User: The target is large ribosomal subunit protein uL22 from Planctomycetota bacterium.

Target sequence: MSTGNRAAAKRARNAKPRRTHRFQAEQHNARISPRKVGLVTTMIQGKRVEDALNELSFDNRRASTMVRKVLQSAVANASSIAGLDPMDLKVVHAVANEGFTLKRFHARGRGRGAAILRRNTHITVAVA

Starting nanobody, numbered sequentially: EVQLVESGGGLVQAGGSLRLSCVASGIGPNMDNAAWYRQPPGNERDWVATIQGGVTNYADSVKGRFTVSRDNAKNTLYLQMNSLEPEDTATYYCWDFYNAIWGQGTLVTVSS

The two are predicted to dock like this:
């Protein structure tokens, strides 16, 4: 049975020399509003990568899937560039910035239209 | 539910080789983003290797001796361990980044 949480008890023994680098990934112009993504990036800010991935896996929102992919890419960069253990990493930066905004008009009778804004988001996640 | 089952552990003499398997079950992506960890007896879990997007990375202690690979048709992650040393004795676990789950582990014992 592998249901126990061993990570918390073991972190003290596995403390490593201080890392001086952080590793980042981005998704530009994700088709989702910055507010929706911001709720998810706030949820993972400052957490250990293991905990962040676990929370994202239980979150059904579309924003969580997008943030999870960006987080996984940041972890992959840390592993490929510096050979770092993914479970020793923390989310040090997670933000949603406004990206490109597309205006779309709904045609209405009598020559009127109403503007509809379609917001995009730049998603940035960094781990260290 | 996705489950991971490790196998292939056992007793081996120093200098020997073993190949571990981790089979993923359930509906979901193949083992594209996964890792191997090990827990020596009485000690904390140590990272061994990662495969993410076809790129592999290894802890310094196993570089050149261990190789991660996968078979997408069988939804299986492998760890080929060569030139085994007594310090490699541990329970080996696989981790799936996508589902954030651990396998149950397979014991490897390397005797002098």
């Amino acid at each position: 049975m592998s249901t126990g949480n061993r990570a918390a008890a073991k972190r003290a023994r596995n403390a490593k020399p201080r890392r001086t680098h952080r590793f980042q990934a981005e998704q530009h112009n994700a088709r989702i509003s910055p507010r929706k993504v911001g709720l998810v990036t706030t949820m993972i800010q400052g957490k250990r990568v293991e905990d962040a991935l676990n929370e994202l896996s239980f979150d059904n929102r579309r924003a969580s899937t997008m943030v999870r992919k960006v987080l996984q890419s940041a972890v992959a960069n840390a592993s490929s560039i510096a050979g770092l253990d993914p479970m020793d990493l923390k989310v040090v930066h997670a933000v949603a910035n406004e990206g490109f905004t597309l205006k779309r008009f709904h045609a209405r009778g009598r020559g009127r239209g109403a503007a509809i804004l379609r917001r995009n988001t730049h998603i940035t996640v960094a781990v260290a | 539910e996705v489950q991971l089952v490790e196998s292939g552990g056992g007793l081996v003499q120093a200098g020997g080789s073993l190949r571990l398997s981790c089979v993923a079950s359930g509906i979901g992506p193949n083992m594209d983003n996964a890792a191997w960890y090990r827990q020596p007896p009485g000690n904390e879990r140590d990272w061994v290797a990662t495969i993410q997007g076809g790129v592999t990375n290894y802890a310094d202690s196993v570089k050149g001796r261990f190789t991660v690979s996968r078979d997408n048709a069988k939804n299986t992650l492998y760890l080929q361990m060569n030139s085994l040393e007594p310090e490699d004795t541990a329970t080996y676990y696989c981790w799936d980044f996508y589902n954030a789950i651990w396998g149950q582990g397979t014991l490897v014992t390397v005797s002098s």

All structures and outcomes here are computed predictions, not measurements.

The first mutant combines V55Q, N99D and A100G. The binder's Val55 grazes target Ser80, Asn99 grazes target Ser57, and Ala100 packs against target Leu53 and Asn54. Does it gain or lose affinity?

Advisor: It is predicted to lose a great deal, and no reliable pose emerges. Glycine removes a packing methyl group and may loosen CDR3, but the three changes cannot be judged separately.

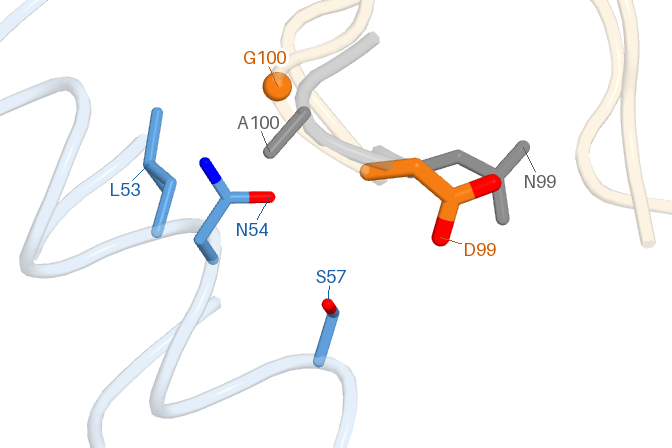
A100G and N99D beside target Leu53, Asn54 and Ser57, with old side chains gray, new ones orange and target residues blue. In every panel, a dashed line is a polar contact in that particular model; the description keeps to bonds found in a majority of the models.

User: In CDR3, Tyr98 rests against target Arg68. How does Y98R fare against the starting design?

Advisor: Far better in the predictions, so it becomes the current lead. Arg98 only brushes target Ser57, Arg68 and Gln72, and the binder's Phe97 loses its backbone hydrogen bond to Gln72. These contacts do not explain the gain.

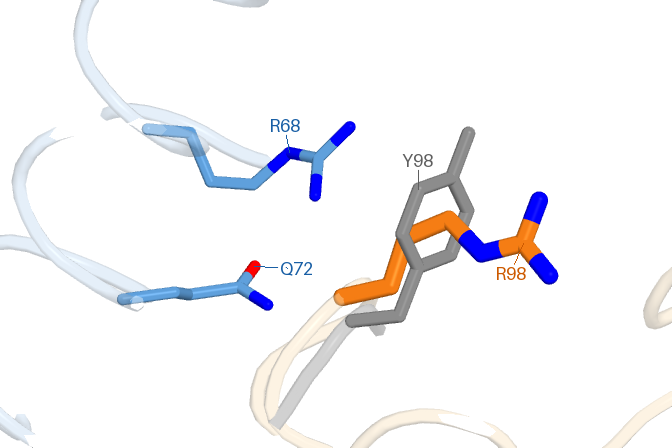
Y98R with target Arg68 and Gln72.

User: Asn57 in CDR2 packs against target Ser79 and Ser80. Would dropping N57R mean missing a better binder?

Advisor: No, predicted binding declines sharply, and the model cannot place the binder with confidence. A long, charged arginine may be hard to fit against these small serines.

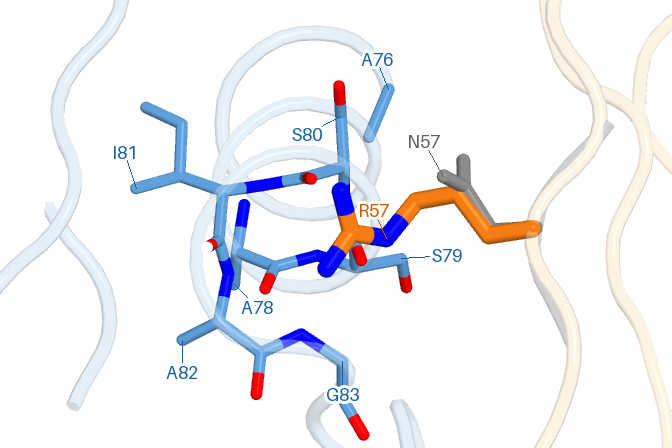
N57R laid onto the earlier pose, near target Ala76 and the stretch from Ala78 to Gly83.

User: Next come N33F, Q52H and A100L together. Asn33 in CDR1 grazes target Gln72. Gln52 in CDR2 bonds to that residue's backbone and packs against target Ala76, while Ala100 meets target Leu53 and Asn54. Is affinity gained or lost?

Advisor: The prediction is a gain, and all three changes enter the current lead. The pose shifts. Phe33 covers target Val75, Ala76 and Ser79. His52 packs against Ala76 and hydrogen-bonds to its backbone and to Ser79, while Leu100 reaches target Leu53 and Arg68.

The binder's Asn57 gains a bond to the Ser79 backbone, and its Arg45 forms a salt bridge with target Glu50, though close to the like-charged target Arg48. Binder Tyr37 loses its bond to the target Met87 backbone, and binder Trp95 and Trp102 let go of Glu50. Fuller nonpolar packing probably helps, but no single change can take the credit.

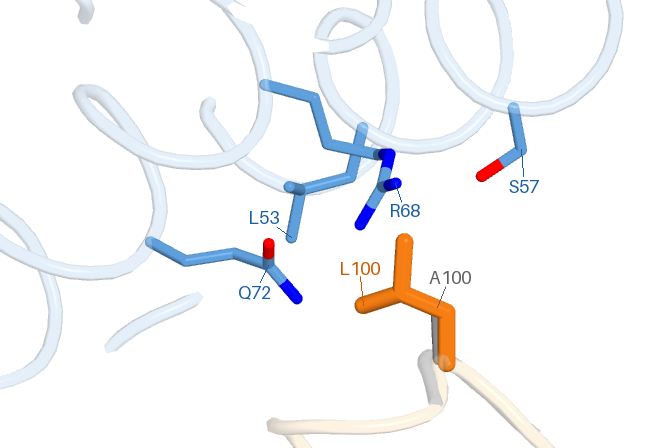
A100L near target Leu53, Ser57, Arg68 and Gln72, with the old binder laid onto the new pose.

User: Phe97 in CDR3 now packs against target Val75, Pro86 and Met87, and its backbone bonds to target Gln72. How does F97L compare with the current lead?

Advisor: It fares worse in the model. Leu97 keeps the backbone bond but packs only against Pro86. The binder's His52 also trades its bond to target Ser79 for one to Ser80. Leucine is hydrophobic, but seems too small to span the patch that the ring covers.

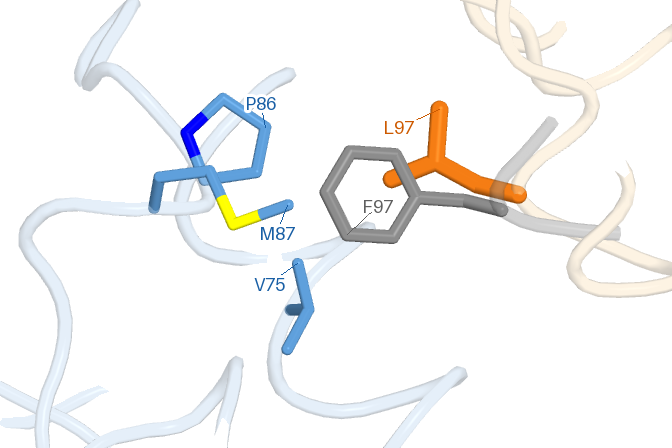
F97L with target Val75, Pro86 and Met87.

User: One mutant carries H52M, F97Y and R98Y. His52 bonds to target Ala76 and Ser79, Phe97 sits on its nonpolar patch, and the Arg98 backbone bonds to target Gln72. Would skipping it cost me a better binder?

Advisor: No, binding is expected to fall steeply. In a shifted pose, Met52 packs against target Val75, Ser79 and Pro86 without histidine's hydrogen bonds. Tyr97 meets target Leu53, Gln72, Val75 and Met87 but misses Pro86. Tyr98 leans on Gln72, its backbone bonding to target Arg68. The binder's Phe33 leaves Val75 and Ser79. The lost bonds and packing may both matter, though the blame cannot be divided among the changes.

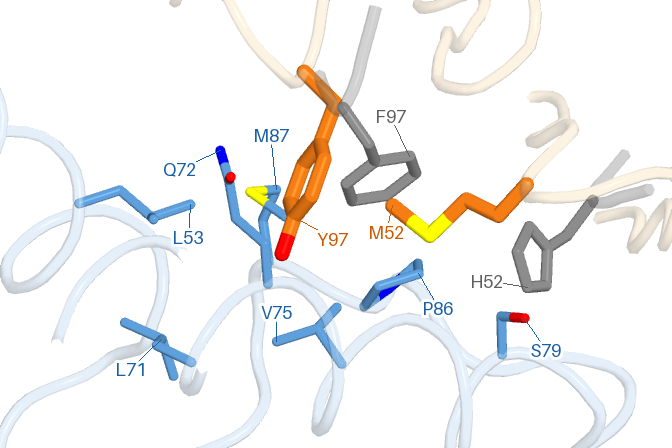
F97Y and H52M among target Leu53, Leu71, Gln72, Val75, Ser79, Pro86 and Met87.

User: Thr50 in CDR2 lightly touches target Ser79 and Pro86. Does T50I gain or lose affinity?

Advisor: It loses heavily, according to the prediction. Ile50 packs against both residues, but the binder's Phe33 and His52 lose their hold on Ser79, and its Arg98 loses the bond to target Gln72. The extra bulk probably displaces neighbours that contribute more.

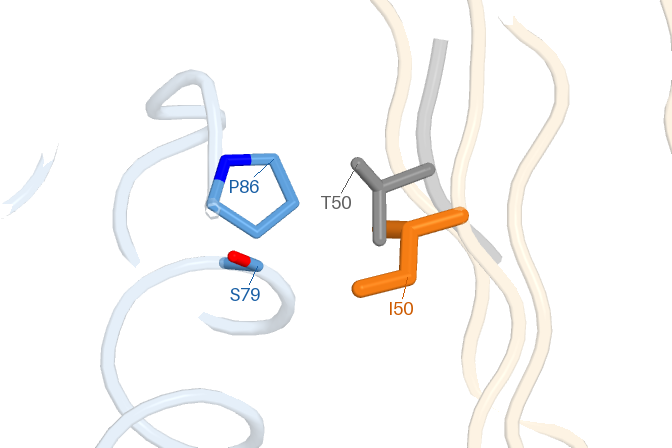
T50I with target Ser79 and Pro86.

User: Arg98 holds target Gln72 only through a backbone hydrogen bond. How does R98W fare?

Advisor: It is predicted to fare better, and Trp98 joins the current lead. It keeps the backbone bond and adds packing against target Gln72 and Ala76. The broad indole likely covers helix surface that arginine leaves unused. Being aromatic does not seem sufficient, since the starting tyrosine does worse than arginine.

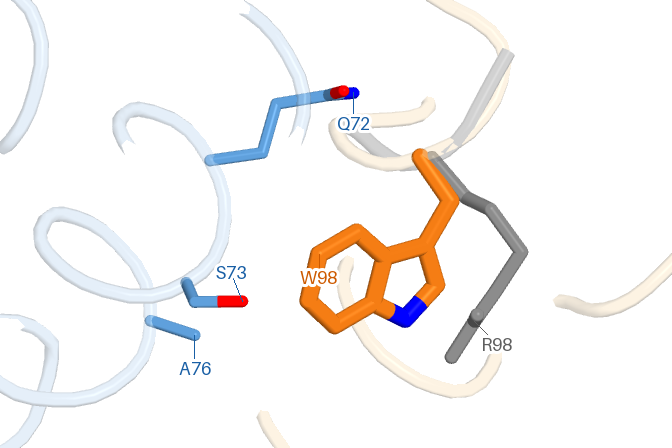
R98W with target Gln72, Ser73 and Ala76.

User: Leu100 in CDR3 packs against target Leu53, Arg68 and Gln72. I'm tempted to drop L100S. Would I miss a better binder?

Advisor: No, modelled binding declines. Ser100 makes only glancing contact with target Leu53, Ser57 and Gln72. A small polar side chain probably cannot replace leucine's packing against Leu53 and the carbon stems of Arg68 and Gln72.

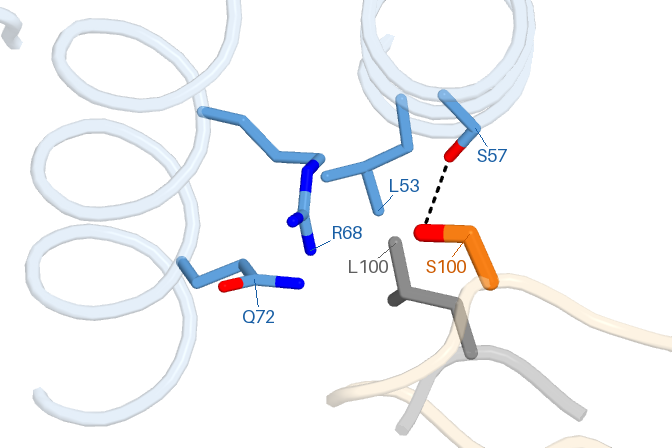
L100S with target Leu53, Ser57, Arg68 and Gln72.

User: F97P replaces the ring lying on target Val75, Pro86 and Met87. What happens to affinity?

Advisor: Predicted affinity drops sharply. Pro97 retains the backbone bond to target Gln72 but none of the packing, and the binder's Leu100 comes away from target Arg68 and Gln72. Proline likely leaves the patch bare and may also reshape CDR3.

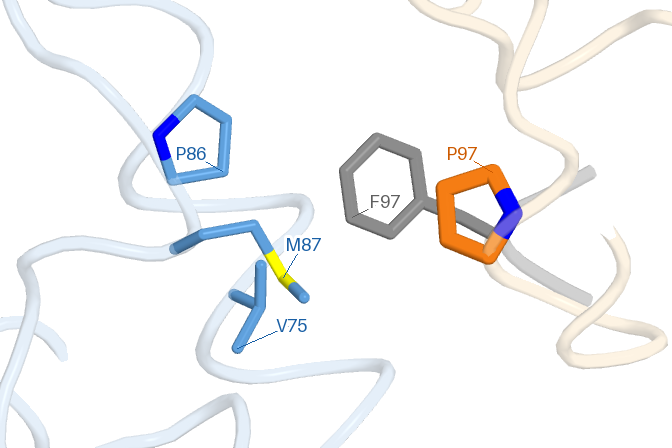
F97P with target Val75, Pro86 and Met87.

User: How does a mutant with D32E, V55I and L100V fare? The binder's Asp32 and Val55 have no lasting target contacts, while Leu100 meets target Leu53, Arg68 and Gln72.

Advisor: About equally in the model, so the current lead stays. Glu32 and Ile55 still make no steady contact, and Val100 packs against target Leu53 and Ser57. The binder's Trp47 loses target Pro86, and its His52 loses the bond to target Ala76, at no evident net cost. Valine may preserve enough nonpolar contact with Leu53, though it is not tested alone.

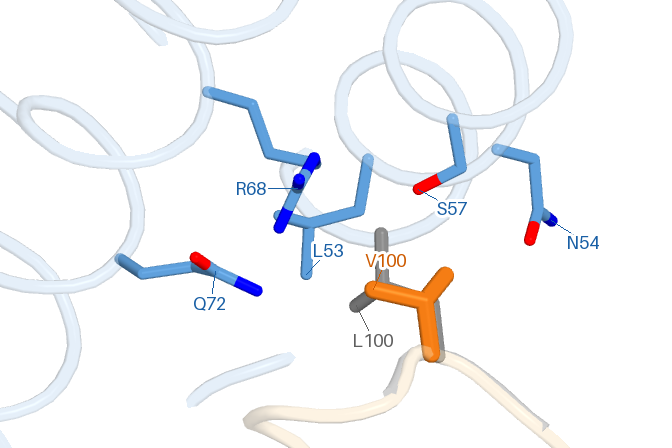
L100V near target Leu53, Asn54, Ser57, Arg68 and Gln72, with the old binder laid onto the new pose.

User: Take N57D, F97N and L100I together. Asn57 bonds to the target Ser79 backbone, Phe97 covers target Val75, Pro86 and Met87, and Leu100 lies against target Leu53, Arg68 and Gln72. Would leaving this mutant out lose a better binder?

Advisor: No, predicted binding is much weaker, with no dependable pose. Putting polar asparagine on Phe97's nonpolar patch is a plausible cause, given the single changes there, but the other two may contribute.

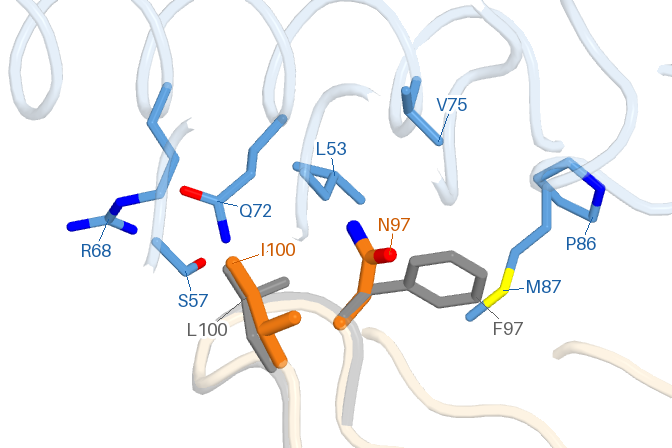
F97N and L100I laid onto the earlier pose, near target Leu53, Val75, Pro86 and Met87.

User: Thr56 in CDR2 has no stable contact with the target. Does T56I gain or lose affinity?

Advisor: Neither, as computed affinity is essentially conserved. Ile56 also stays clear of the target, so its added hydrophobic surface presumably has nothing to pack against. The change is not kept.

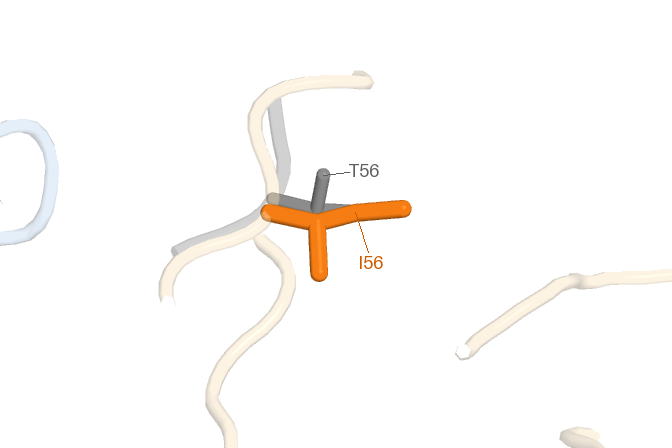
T56I, with no target residue close enough to draw.

User: Pro29 in CDR1 makes no persistent target contact either. How does P29A fare?

Advisor: About the same in the predictions, and the current lead stands. Ala29 finds no steady partner, which suggests that the interface does not depend on proline's stiffness here.

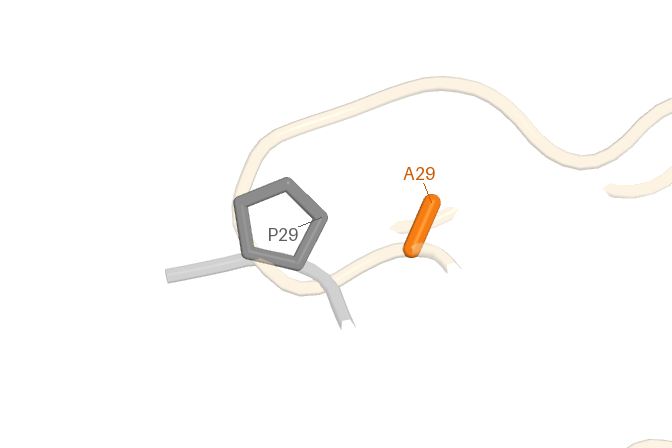
P29A, with no target residue near enough to show.

User: L100Y replaces the leucine touching target Leu53, Arg68 and Gln72. If I set it aside, do I miss a better binder?

Advisor: No, expected binding falls a long way. Tyr100 packs against target Leu53 and Asn54 but not Arg68 or Gln72, and the binder's Trp102 loses target Met87. The ring is probably too large for leucine's place and disturbs nearby packing.

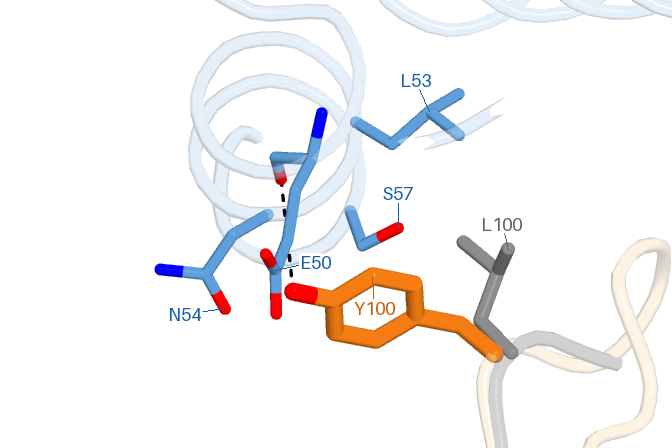
L100Y near target Glu50, Leu53, Asn54 and Ser57, with the old binder laid onto the new pose.

User: With Phe97 resting on target Val75, Pro86 and Met87, does F97D raise or lower affinity?

Advisor: It lowers predicted affinity greatly, leaving no trustworthy pose. Aspartate would give up the ring's packing and bring a charge onto a nonpolar surface, where shedding its water is costly.

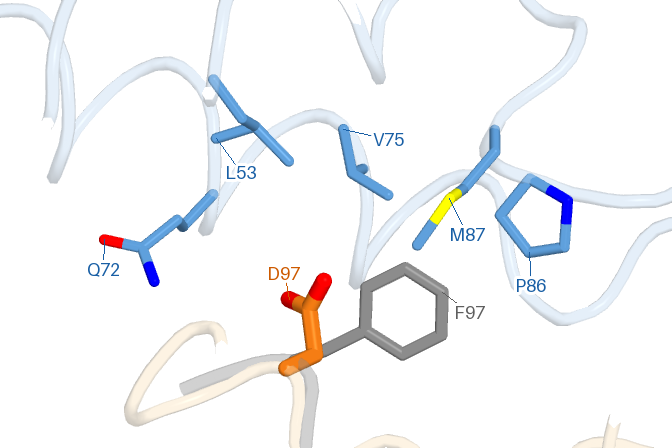
F97D laid onto the earlier pose, near target Leu53, Gln72, Val75, Pro86 and Met87.

User: And how does F97V fare, replacing that same ring and facing the same three target residues?

Advisor: Far worse in the model. Val97 makes no steady target contact, losing even the backbone bond to Gln72. The binder's Trp47 slips off target Pro86, and its His52 loses the bond to target Ala76. Valine appears too short, so reach seems to matter as well as hydrophobicity.

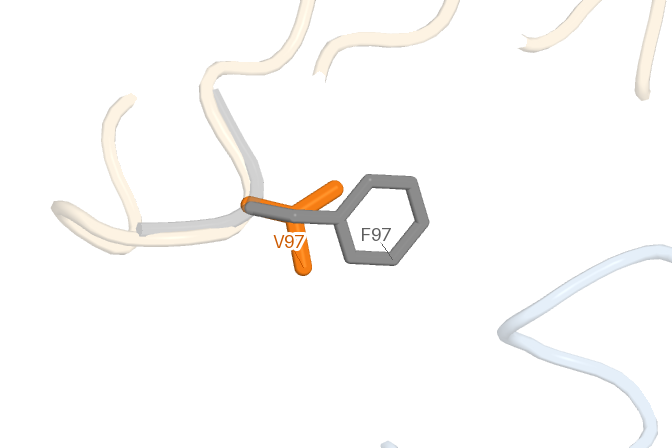
F97V with the old binder laid onto the new pose and no target residue close enough to draw.

User: Which design is best overall, and what does this target want from a binder?

Advisor: The best carries N33F, Q52H, Y98W and A100L. It is predicted to bind far better than the start, with a confidently modelled interface.

Final sequence: EVQLVESGGGLVQAGGSLRLSCVASGIGPNMDFAAWYRQPPGNERDWVATIHGGVTNYADSVKGRFTVSRDNAKNTLYLQMNSLEPEDTATYYCWDFWNLIWGQGTLVTVSS

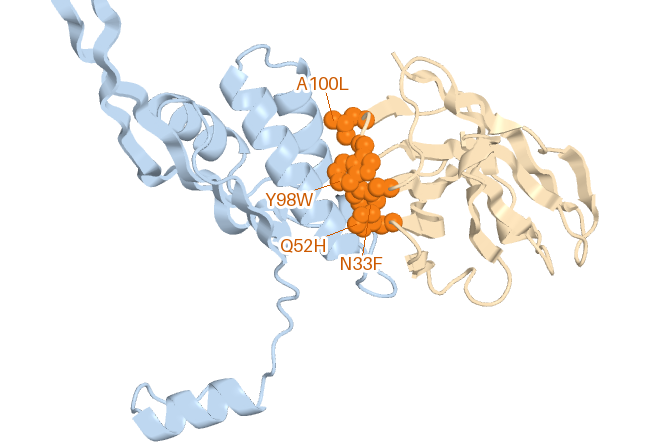
The final complex, with the target pale blue, the binder pale orange and side chains that differ from the start as orange spheres.

The predictions favor phenylalanine at binder position 97, spanning target Val75, Pro86 and Met87. They favor tryptophan at 98 against target Gln72 and Ala76, and a medium-sized aliphatic residue such as leucine at 100 against target Leu53. Binder Phe33 and His52 add packing and hydrogen bonds around target Ala76 and Ser79, although their benefit appears only in combination with Leu100. In the framework, Tyr37, Trp47 and Trp102, helped by CDR3's Trp95, hold the target stretch from Gly83 to Met87, while Arg45 pairs with target Glu50.

The predictions disfavor smaller or polar residues at binder position 97, serine or tyrosine at 100, and added bulk near target Ser79 from isoleucine at 50 or arginine at 57. The changes tried at binder positions 29 and 56, away from the interface, make little predicted difference.